# Designing a nanobody against a bacterial DUF960 domain-containing protein

The nanobody covers a patch of strands, loops and a little helix on its target, a bacterial DUF960 domain-containing protein. All structures and binding outcomes here are computed predictions, not measurements.

Target sequence: MFDKSNRYMTKGIQQEIPLELQLFMWNCIDKLKEQENKVDYLQVFEITEHRADDIFYQIIEHSQEVPEYNKTYKVCSKKVVNAKVFVIDDETHSTMLLAQEY

Starting nanobody: QVQLQESGGGLVQAGGSLRLSCAASGSTSSLKTMGWYRQAPGKEREFVAAIIGRRTLNYRDSVKGRFTISRDNAKNTVYLQMNSLKPEDTAVYYCAASERLHFLINPYWGQGTQVTVSS

Structure prediction before any mutation:
Amino acid sequence: MFDKSNRYMTKGIQQEIPLELQLFMWNCIDKLKEQENKVDYLQVFEITEHRADDIFYQIIEHSQEVPEYNKTYKVCSKKVVNAKVFVIDDETHSTMLLAQEY
Amino acid sequence: QVQLQESGGGLVQAGGSLRLSCAASGSTSSLKTMGWYRQAPGKEREFVAAIIGRRTLNYRDSVKGRFTISRDNAKNTVYLQMNSLKPEDTAVYYCAASERLHFLINPYWGQGTQVTVSS
Repeated sequence: MFDKSNRYMTKGIQQEIPLELQLFMWNCIDKLKEQENKVDYLQVFEITEHRADDIFYQIIEHSQEVPEYNKTYKVCSKKVVNAKVFVIDDETHSTMLLAQEY
Repeated sequence: QVQLQESGGGLVQAGGSLRLSCAASGSTSSLKTMGWYRQAPGKEREFVAAIIGRRTLNYRDSVKGRFTISRDNAKNTVYLQMNSLKPEDTAVYYCAASERLHFLINPYWGQGTQVTVSS
């Protein structure tokens, strides 16, 4: 599942999500594959911007339904965004898309 | 094969409510996603709401807080509770179902039910 040779993104992801965050989200899935018994077909990322003391950073919540998993990351970034992102494996390829593009 | 039958459409005044139902029959155990699309005259079909996998919900931004999707697994039925209806919600509402976690490839479609919201 989520084979590195069959990863795709939508136009909305390409236009709205910085490449560094795209790669971070794929890496989160790769780490989950290394640490968990199973990876679910649907991976959910909630990306929110945060500002403290003139520093911008991202809060990224990675989750899946079965088996239940939730992990939150704090990432410093020059460009911050707010988005809900799905990464879906359909047995032949995996696609990253904005929830609003569903 | 899967067959989808919508019901619950009708005419309602702005601010009113309707509850749509979609009953699935046939080989329904393979379905991973069920949801609703709508199409107004002269417009493209647009996403409204879905239950993805076991319990992940997705809504079109313009209906969040007004519409609620739910399901009854015993009846293989998905519902769309539509509150605070606006004239802009006027459309034919289609039930959609998929053996995938998305509707991009070969989804099943119902025949549609008309929702008309008068001002």

Numbering runs sequentially along each chain, without an antibody scheme. Initially, the binder's CDR2 loop meets target Leu42, Glu65, Val66, Phe86, Ala99 and Tyr102, while CDR3 meets target Tyr41, Leu42, Ile88, Asp90 and Tyr102. Each trial changes the best binder so far, the working design, and is compared with it.

1. Would Ile52Val + Asn58Ser impair recognition of the target? Yes, predicted recognition suffers, and the starting design stays. In CDR2, Ile52 rests against target Leu42, Phe86 and Tyr102, while Asn58 touches target Phe86 and hydrogen-bonds to the Ala99 backbone. Shorter side chains may not reach these partners, but the variant cannot be placed reliably.

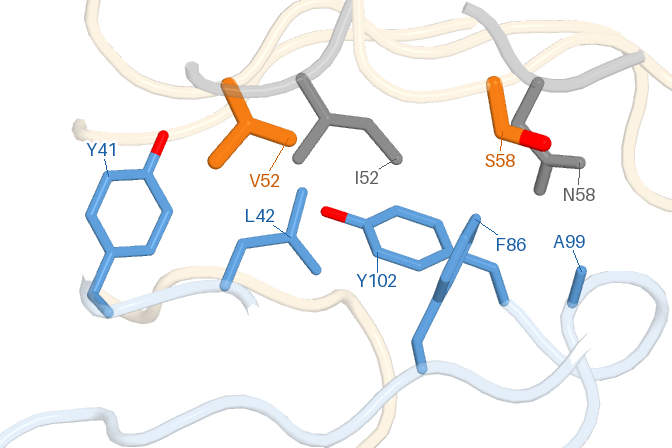
Ile52Val + Asn58Ser near target Leu42, Phe86, Ala99 and Tyr102, with old side chains gray, new ones orange and target residues blue. The close-ups each come from a single predicted structure, whose polar contacts are dashed; the text counts only contacts that most of the models share.

2. Do the Lys32Asp variant and the working design bind about equally? Yes, they are predicted to, and the change is not kept. In CDR1, Lys32 grazes target Tyr41, whereas aspartate hydrogen-bonds to it. Binder Arg100 gains a salt bridge to target Asp40, but binder Leu101 loses its packing against target Leu42 and its backbone bond to Tyr102. Gains and losses may cancel.

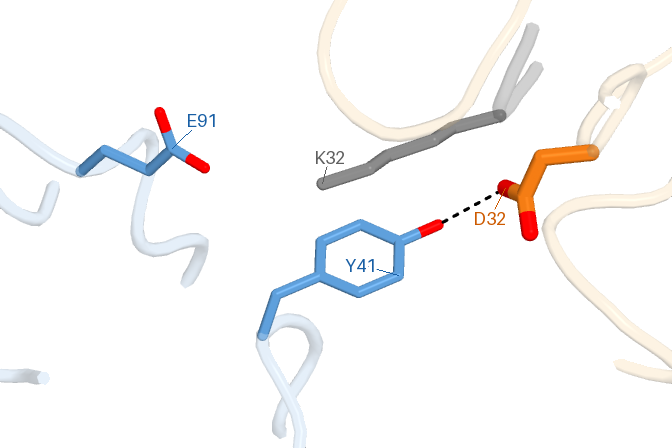
Lys32Asp beside target Tyr41 and Glu91.

3. Could His102Leu + Phe103Leu boost binding? Yes, predicted binding improves, and both changes enter the working design. These CDR3 positions keep their packing, 102 against target Ile88 and both against target Tyr102. Binder Leu102 also reaches target Leu97, and binder Leu103 adds a backbone hydrogen bond to target Tyr102. Leucines may fit this hydrophobic patch better than flat rings, though neither change can be credited alone.

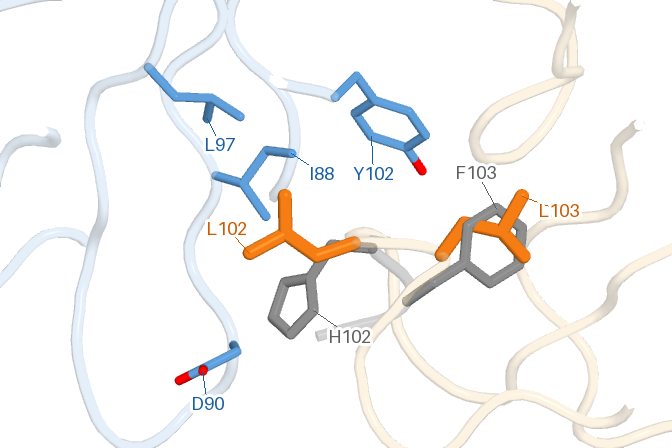
His102Leu + Phe103Leu among target Ile88, Asp90, Leu97 and Tyr102.

4. Would the Ala50Val variant outcompete the working design? Plausibly not; the models look evenly matched, so Ala50 stays. Either CDR2 residue lies against target Tyr102, and valine's extra methyl groups find no new partner.

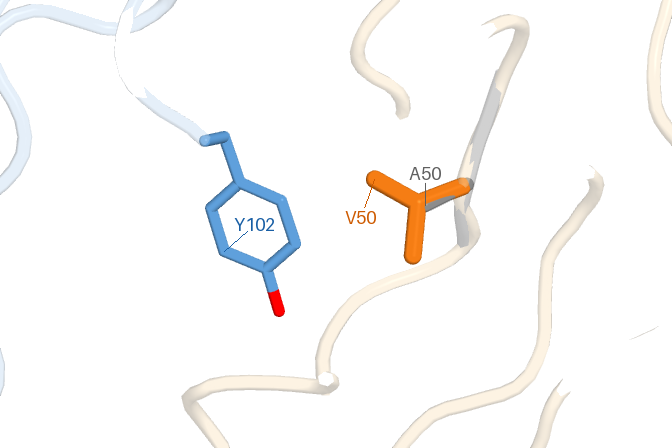
Ala50Val beside target Tyr102.

5. Is Arg54Tyr + Leu57Trp affinity-enhancing, affinity-reducing or affinity-neutral? It is predicted to reduce affinity and is set aside. In CDR2, position 54 still touches target Val66 and bonds through its backbone to Glu65, while position 57 keeps its backbone bond to target Lys84. These unchanged contacts do not explain the decline.

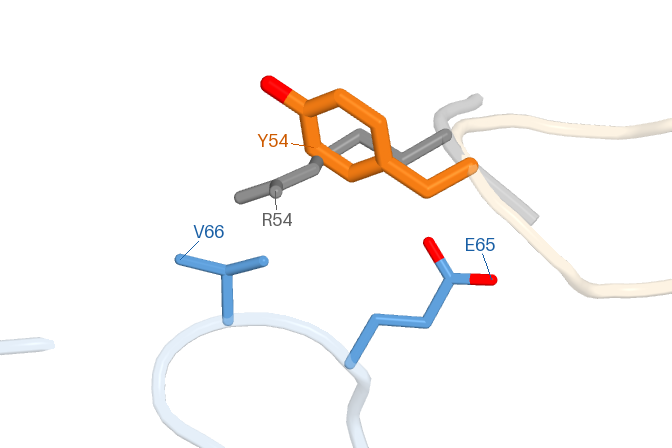
Arg54Tyr beside target Glu65 and Val66.

6. Is it true that Leu57Thr + Asn58Ile would impair recognition? Yes, modelled recognition weakens, and the pair is dropped. Position 57 loses its backbone bond to target Lys84. Ile58 contacts target Phe86 and Tyr102 but lacks the amide that bonded to the backbone of target Ala99. Binder Ile52 also leaves target Phe86, suggesting a wider loosening of CDR2.

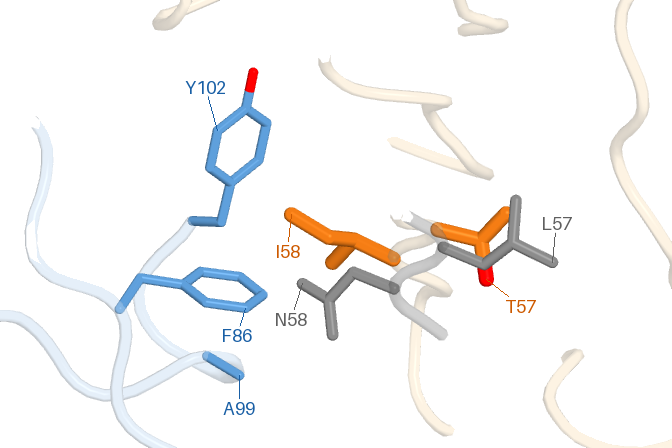
Leu57Thr + Asn58Ile with target Phe86, Ala99 and Tyr102.

7. Does the Thr56Arg + Asn58Trp variant bind about as well as the working design? No, it is predicted to bind worse and is discarded. In CDR2, Thr56 nestles against target Leu42 and Phe86 and hydrogen-bonds to Glu65 through both side chain and backbone. Arginine instead forms a salt bridge with that glutamate, while Trp58 gives up the bond to target Ala99. The binder shifts, perhaps to accommodate the bulk, and its Ile52 leaves target Leu42 and Phe86.

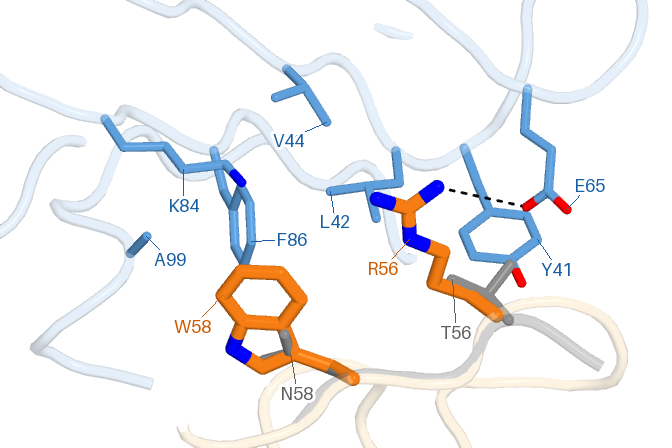
Thr56Arg + Asn58Trp near target Leu42, Glu65, Lys84 and Phe86, with the old binder laid onto the new pose.

8. Could Ile52Leu + Gly53Asn strengthen binding? No, predicted binding falls sharply, and neither change is kept. Ile52 sits against target Leu42, Phe86 and Tyr102, while its CDR2 neighbour Gly53 just brushes target Glu65. Different branching or the loss of glycine's flexibility might disturb the loop, but no trustworthy placement emerges to show this.

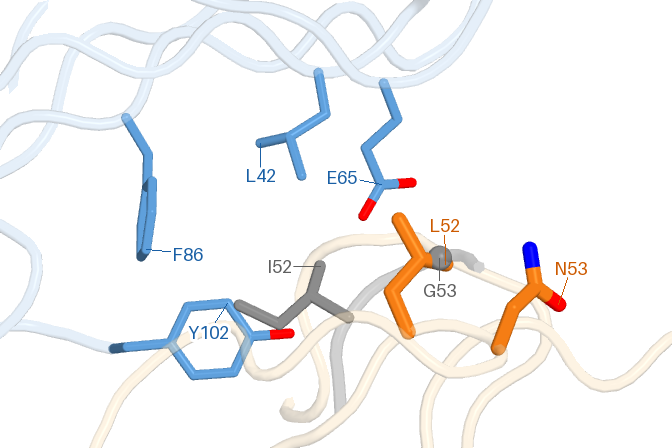
Ile52Leu + Gly53Asn laid onto the earlier design's pose, near target Leu42, Glu65, Phe86 and Tyr102.

9. Would the Thr33Ile + Thr56Arg variant outcompete the working design? No, it is expected to lose by a wide margin and is rejected. Thr33 in CDR1 leans on target Tyr102, and binder Thr56 bonds to target Glu65. Both replacements are larger and could crowd the interface, although the variant's position is too uncertain to tell.

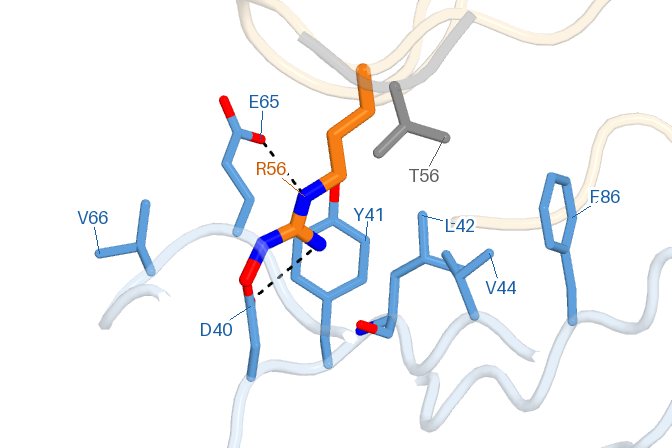
Thr56Arg near target Tyr41, Leu42, Glu65 and Phe86.

10. Does Thr33Ala enhance affinity, reduce it or leave it level? It greatly enhances predicted affinity and joins the working design. Threonine presses against target Tyr102, whereas alanine scarcely reaches it. Less contact can be useful: the smaller side chain may give the tyrosine room to settle among its other binder partners.

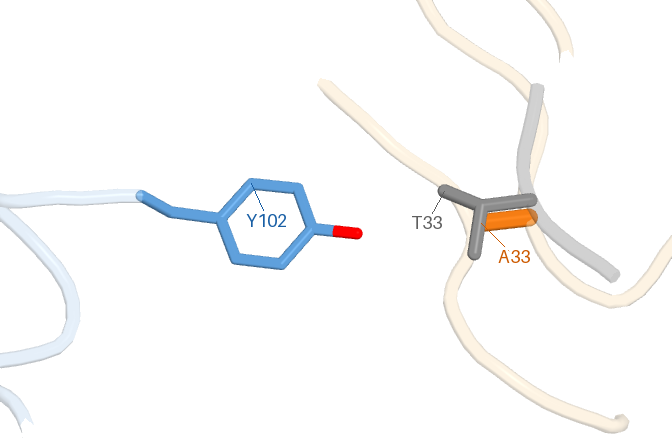
Thr33Ala beside target Tyr102.

11. Would Ala50Leu + Arg100Asn impair recognition? Yes, the predicted impairment is severe, and the pair is dropped. Ala50 adjoins target Tyr102, and Arg100 in CDR3 hydrogen-bonds to the backbone of target Asp90. Leucine may overfill a space that tolerates valine, but without a dependable model of the complex or either change alone, the cause stays open.

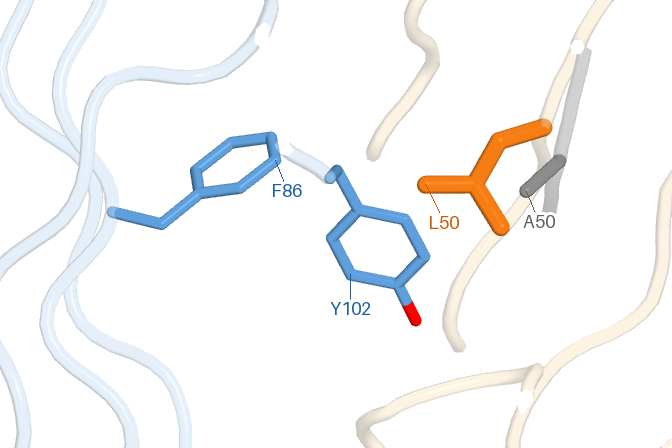
Ala50Leu near target Phe86 and Tyr102.

12. Is the Leu57Val + Leu101Lys variant on a par with the working design? No, its computed binding is far worse, so it is set aside. In CDR3, Leu101 covers target Tyr41, Leu42 and Ile88. Lysine abandons the latter two and makes hydrogen bonds to target Asp89 and Asp90, while Val57 loses the backbone bond to target Lys84. The new polar contacts apparently cannot repay these losses.

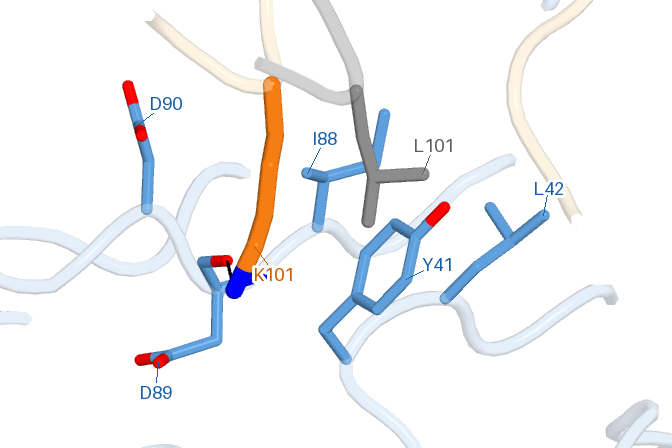
Leu101Lys among target Tyr41, Leu42, Ile88, Asp89 and Asp90.

13. Could Arg100Ser boost binding? No, predicted binding stays about level, and Arg100 remains. Serine gives up the hydrogen bond to the backbone of target Asp90 and finds no lasting partner, which suggests that this bond contributes little.

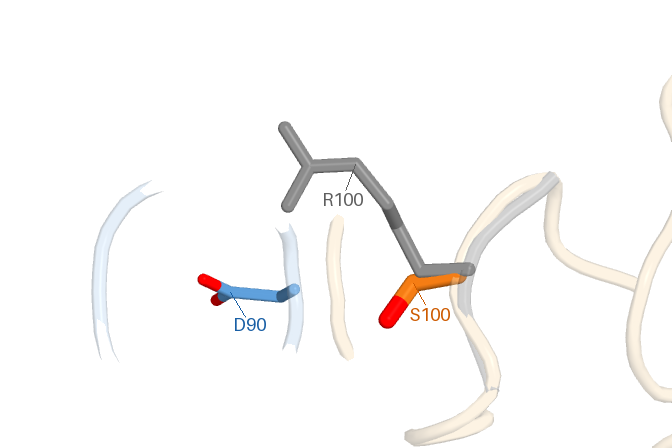
Arg100Ser near target Asp90.

14. Would the Thr56Lys variant beat the working design to the target? No, it is predicted to lose, and Thr56 stays. Lysine still touches target Leu42 and Phe86, but forfeits threonine's hydrogen bonds to target Glu65 and brings positive charge near target Lys84. Binder Arg54 and Arg55 also lose their backbone bonds to that glutamate. Repulsion and broken bonds probably outweigh the salt bridges gained elsewhere.

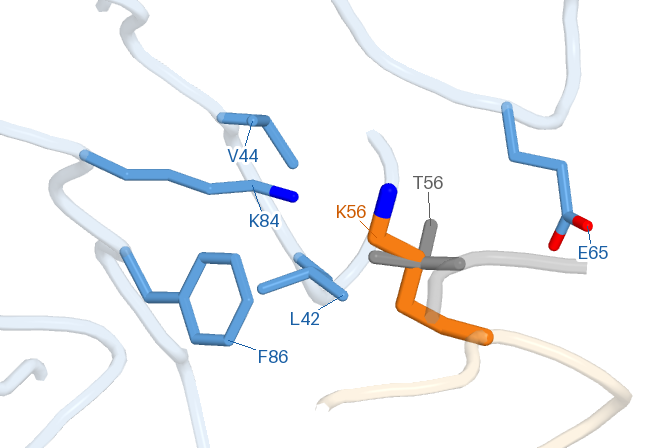
Thr56Lys among target Leu42, Glu65, Lys84 and Phe86.

15. Does Ile52Tyr + Thr56Arg raise, lower or preserve affinity? It lowers predicted affinity steeply and is discarded. Both positions lose target Phe86 and pick up Tyr41. Arg56 forms salt bridges with target Asp40 and Glu65, yet binder Arg54 and Arg55 lose their hydrogen bonds to the latter. Charge pairing again seems a poor substitute for a closely seated CDR2.

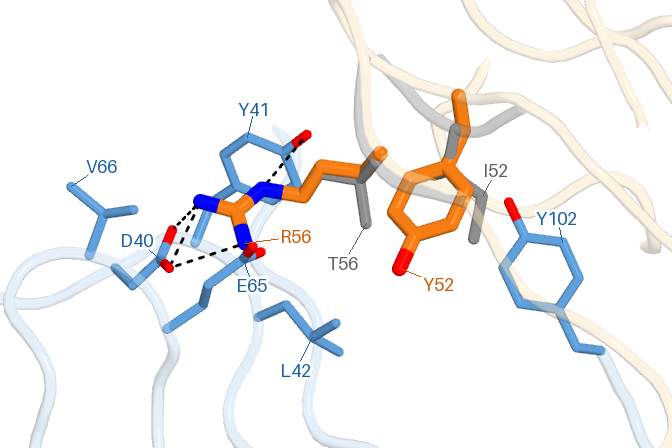
Ile52Tyr + Thr56Arg near target Asp40, Tyr41, Leu42 and Glu65, with the old binder laid onto the new pose.

16. Is it true that Ala33Ser + Leu104Glu would impair recognition? No, predicted recognition improves, and both changes are carried forward. Ser33, like alanine, only skims target Tyr102, and position 104 in CDR3 has no persistent target contact before or after. Binder Leu102 even loses touch with target Leu97, so the contacts leave the gain unexplained.

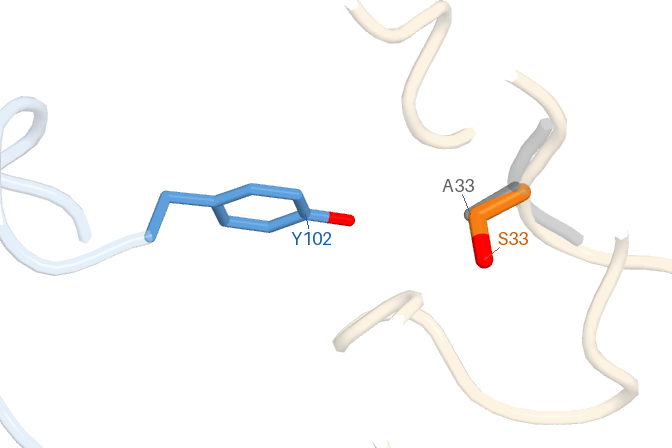
Ala33Ser beside target Tyr102.

17. Do the Leu57Lys + Glu99Arg variant and the working design bind about equally? Yes, their computed binding is similar, and the pair is not adopted. Lys57 preserves the bond to target Lys84, which uses the binder's backbone. Position 99 in CDR3 makes no regular contact with the target, whichever charge it carries.

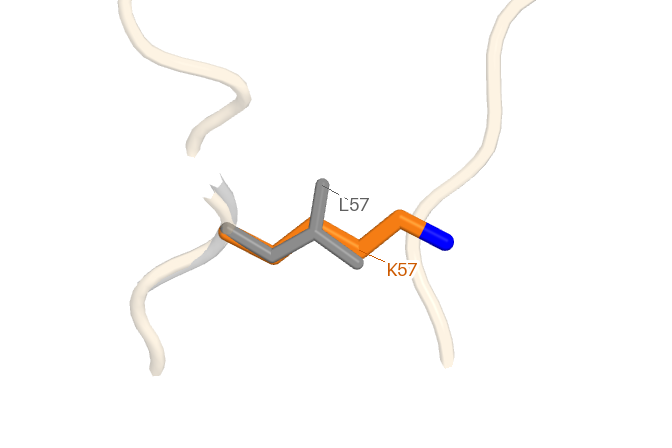
Leu57Lys, with no target residue close enough to draw.

18. Could Leu103His tighten binding? No, predicted binding is much weaker, and Leu103 stays. Histidine still lies against target Tyr102 but loses the backbone hydrogen bond to it, and binder Arg100 loses a salt bridge to target Asp90. The polar ring may seat CDR3 less well than leucine does.

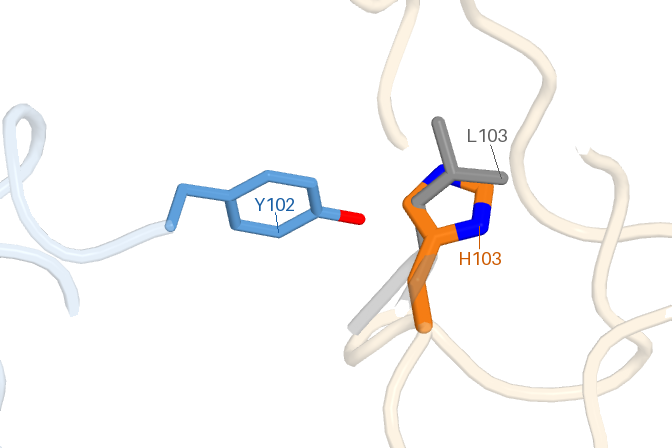
Leu103His beside target Tyr102.

The best design carries Thr33Ser + His102Leu + Phe103Leu + Leu104Glu. Its interface is modelled with confidence, and it is predicted to bind far better than the start.

Final nanobody: QVQLQESGGGLVQAGGSLRLSCAASGSTSSLKSMGWYRQAPGKEREFVAAIIGRRTLNYRDSVKGRFTISRDNAKNTVYLQMNSLKPEDTAVYYCAASERLLLEINPYWGQGTQVTVSS

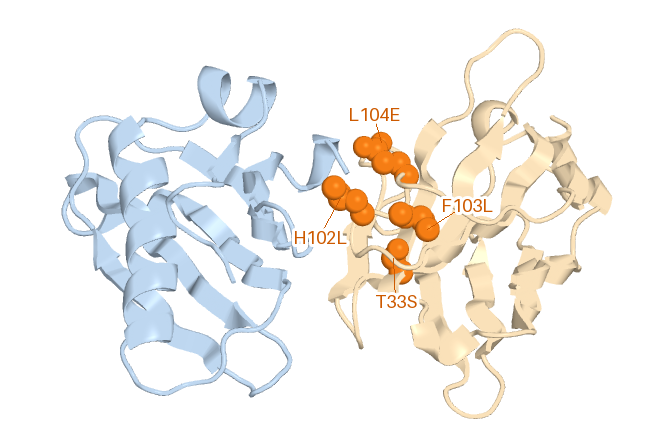
The final complex, with the target pale blue, the binder pale orange and side chains that differ from the start as orange spheres.

The predictions favor a binder that surrounds target Tyr102 without crowding it. On the binder, that means alanine or serine at 33, alanine or valine at 50, and leucines at 101 to 103, which together also cover target Tyr41, Leu42 and Ile88. Framework Phe47 touches the same tyrosine but is untested, and Glu104 is favored only as tested, alongside Ser33.

In CDR2, they favor keeping Ile52 against target Leu42 and Phe86, with Gly53 beside it, and the compact polar side chains of Thr56 and Asn58 to hydrogen-bond with target Glu65 and Ala99. Backbone bonds to target Glu65 and Lys84 look worth preserving, while binder position 100 tolerates serine. They argue against long positive side chains at 56 and histidine at 103 and, less certainly because the changes come in pairs, against bulk at 33, 50 or 58 and charge at 101.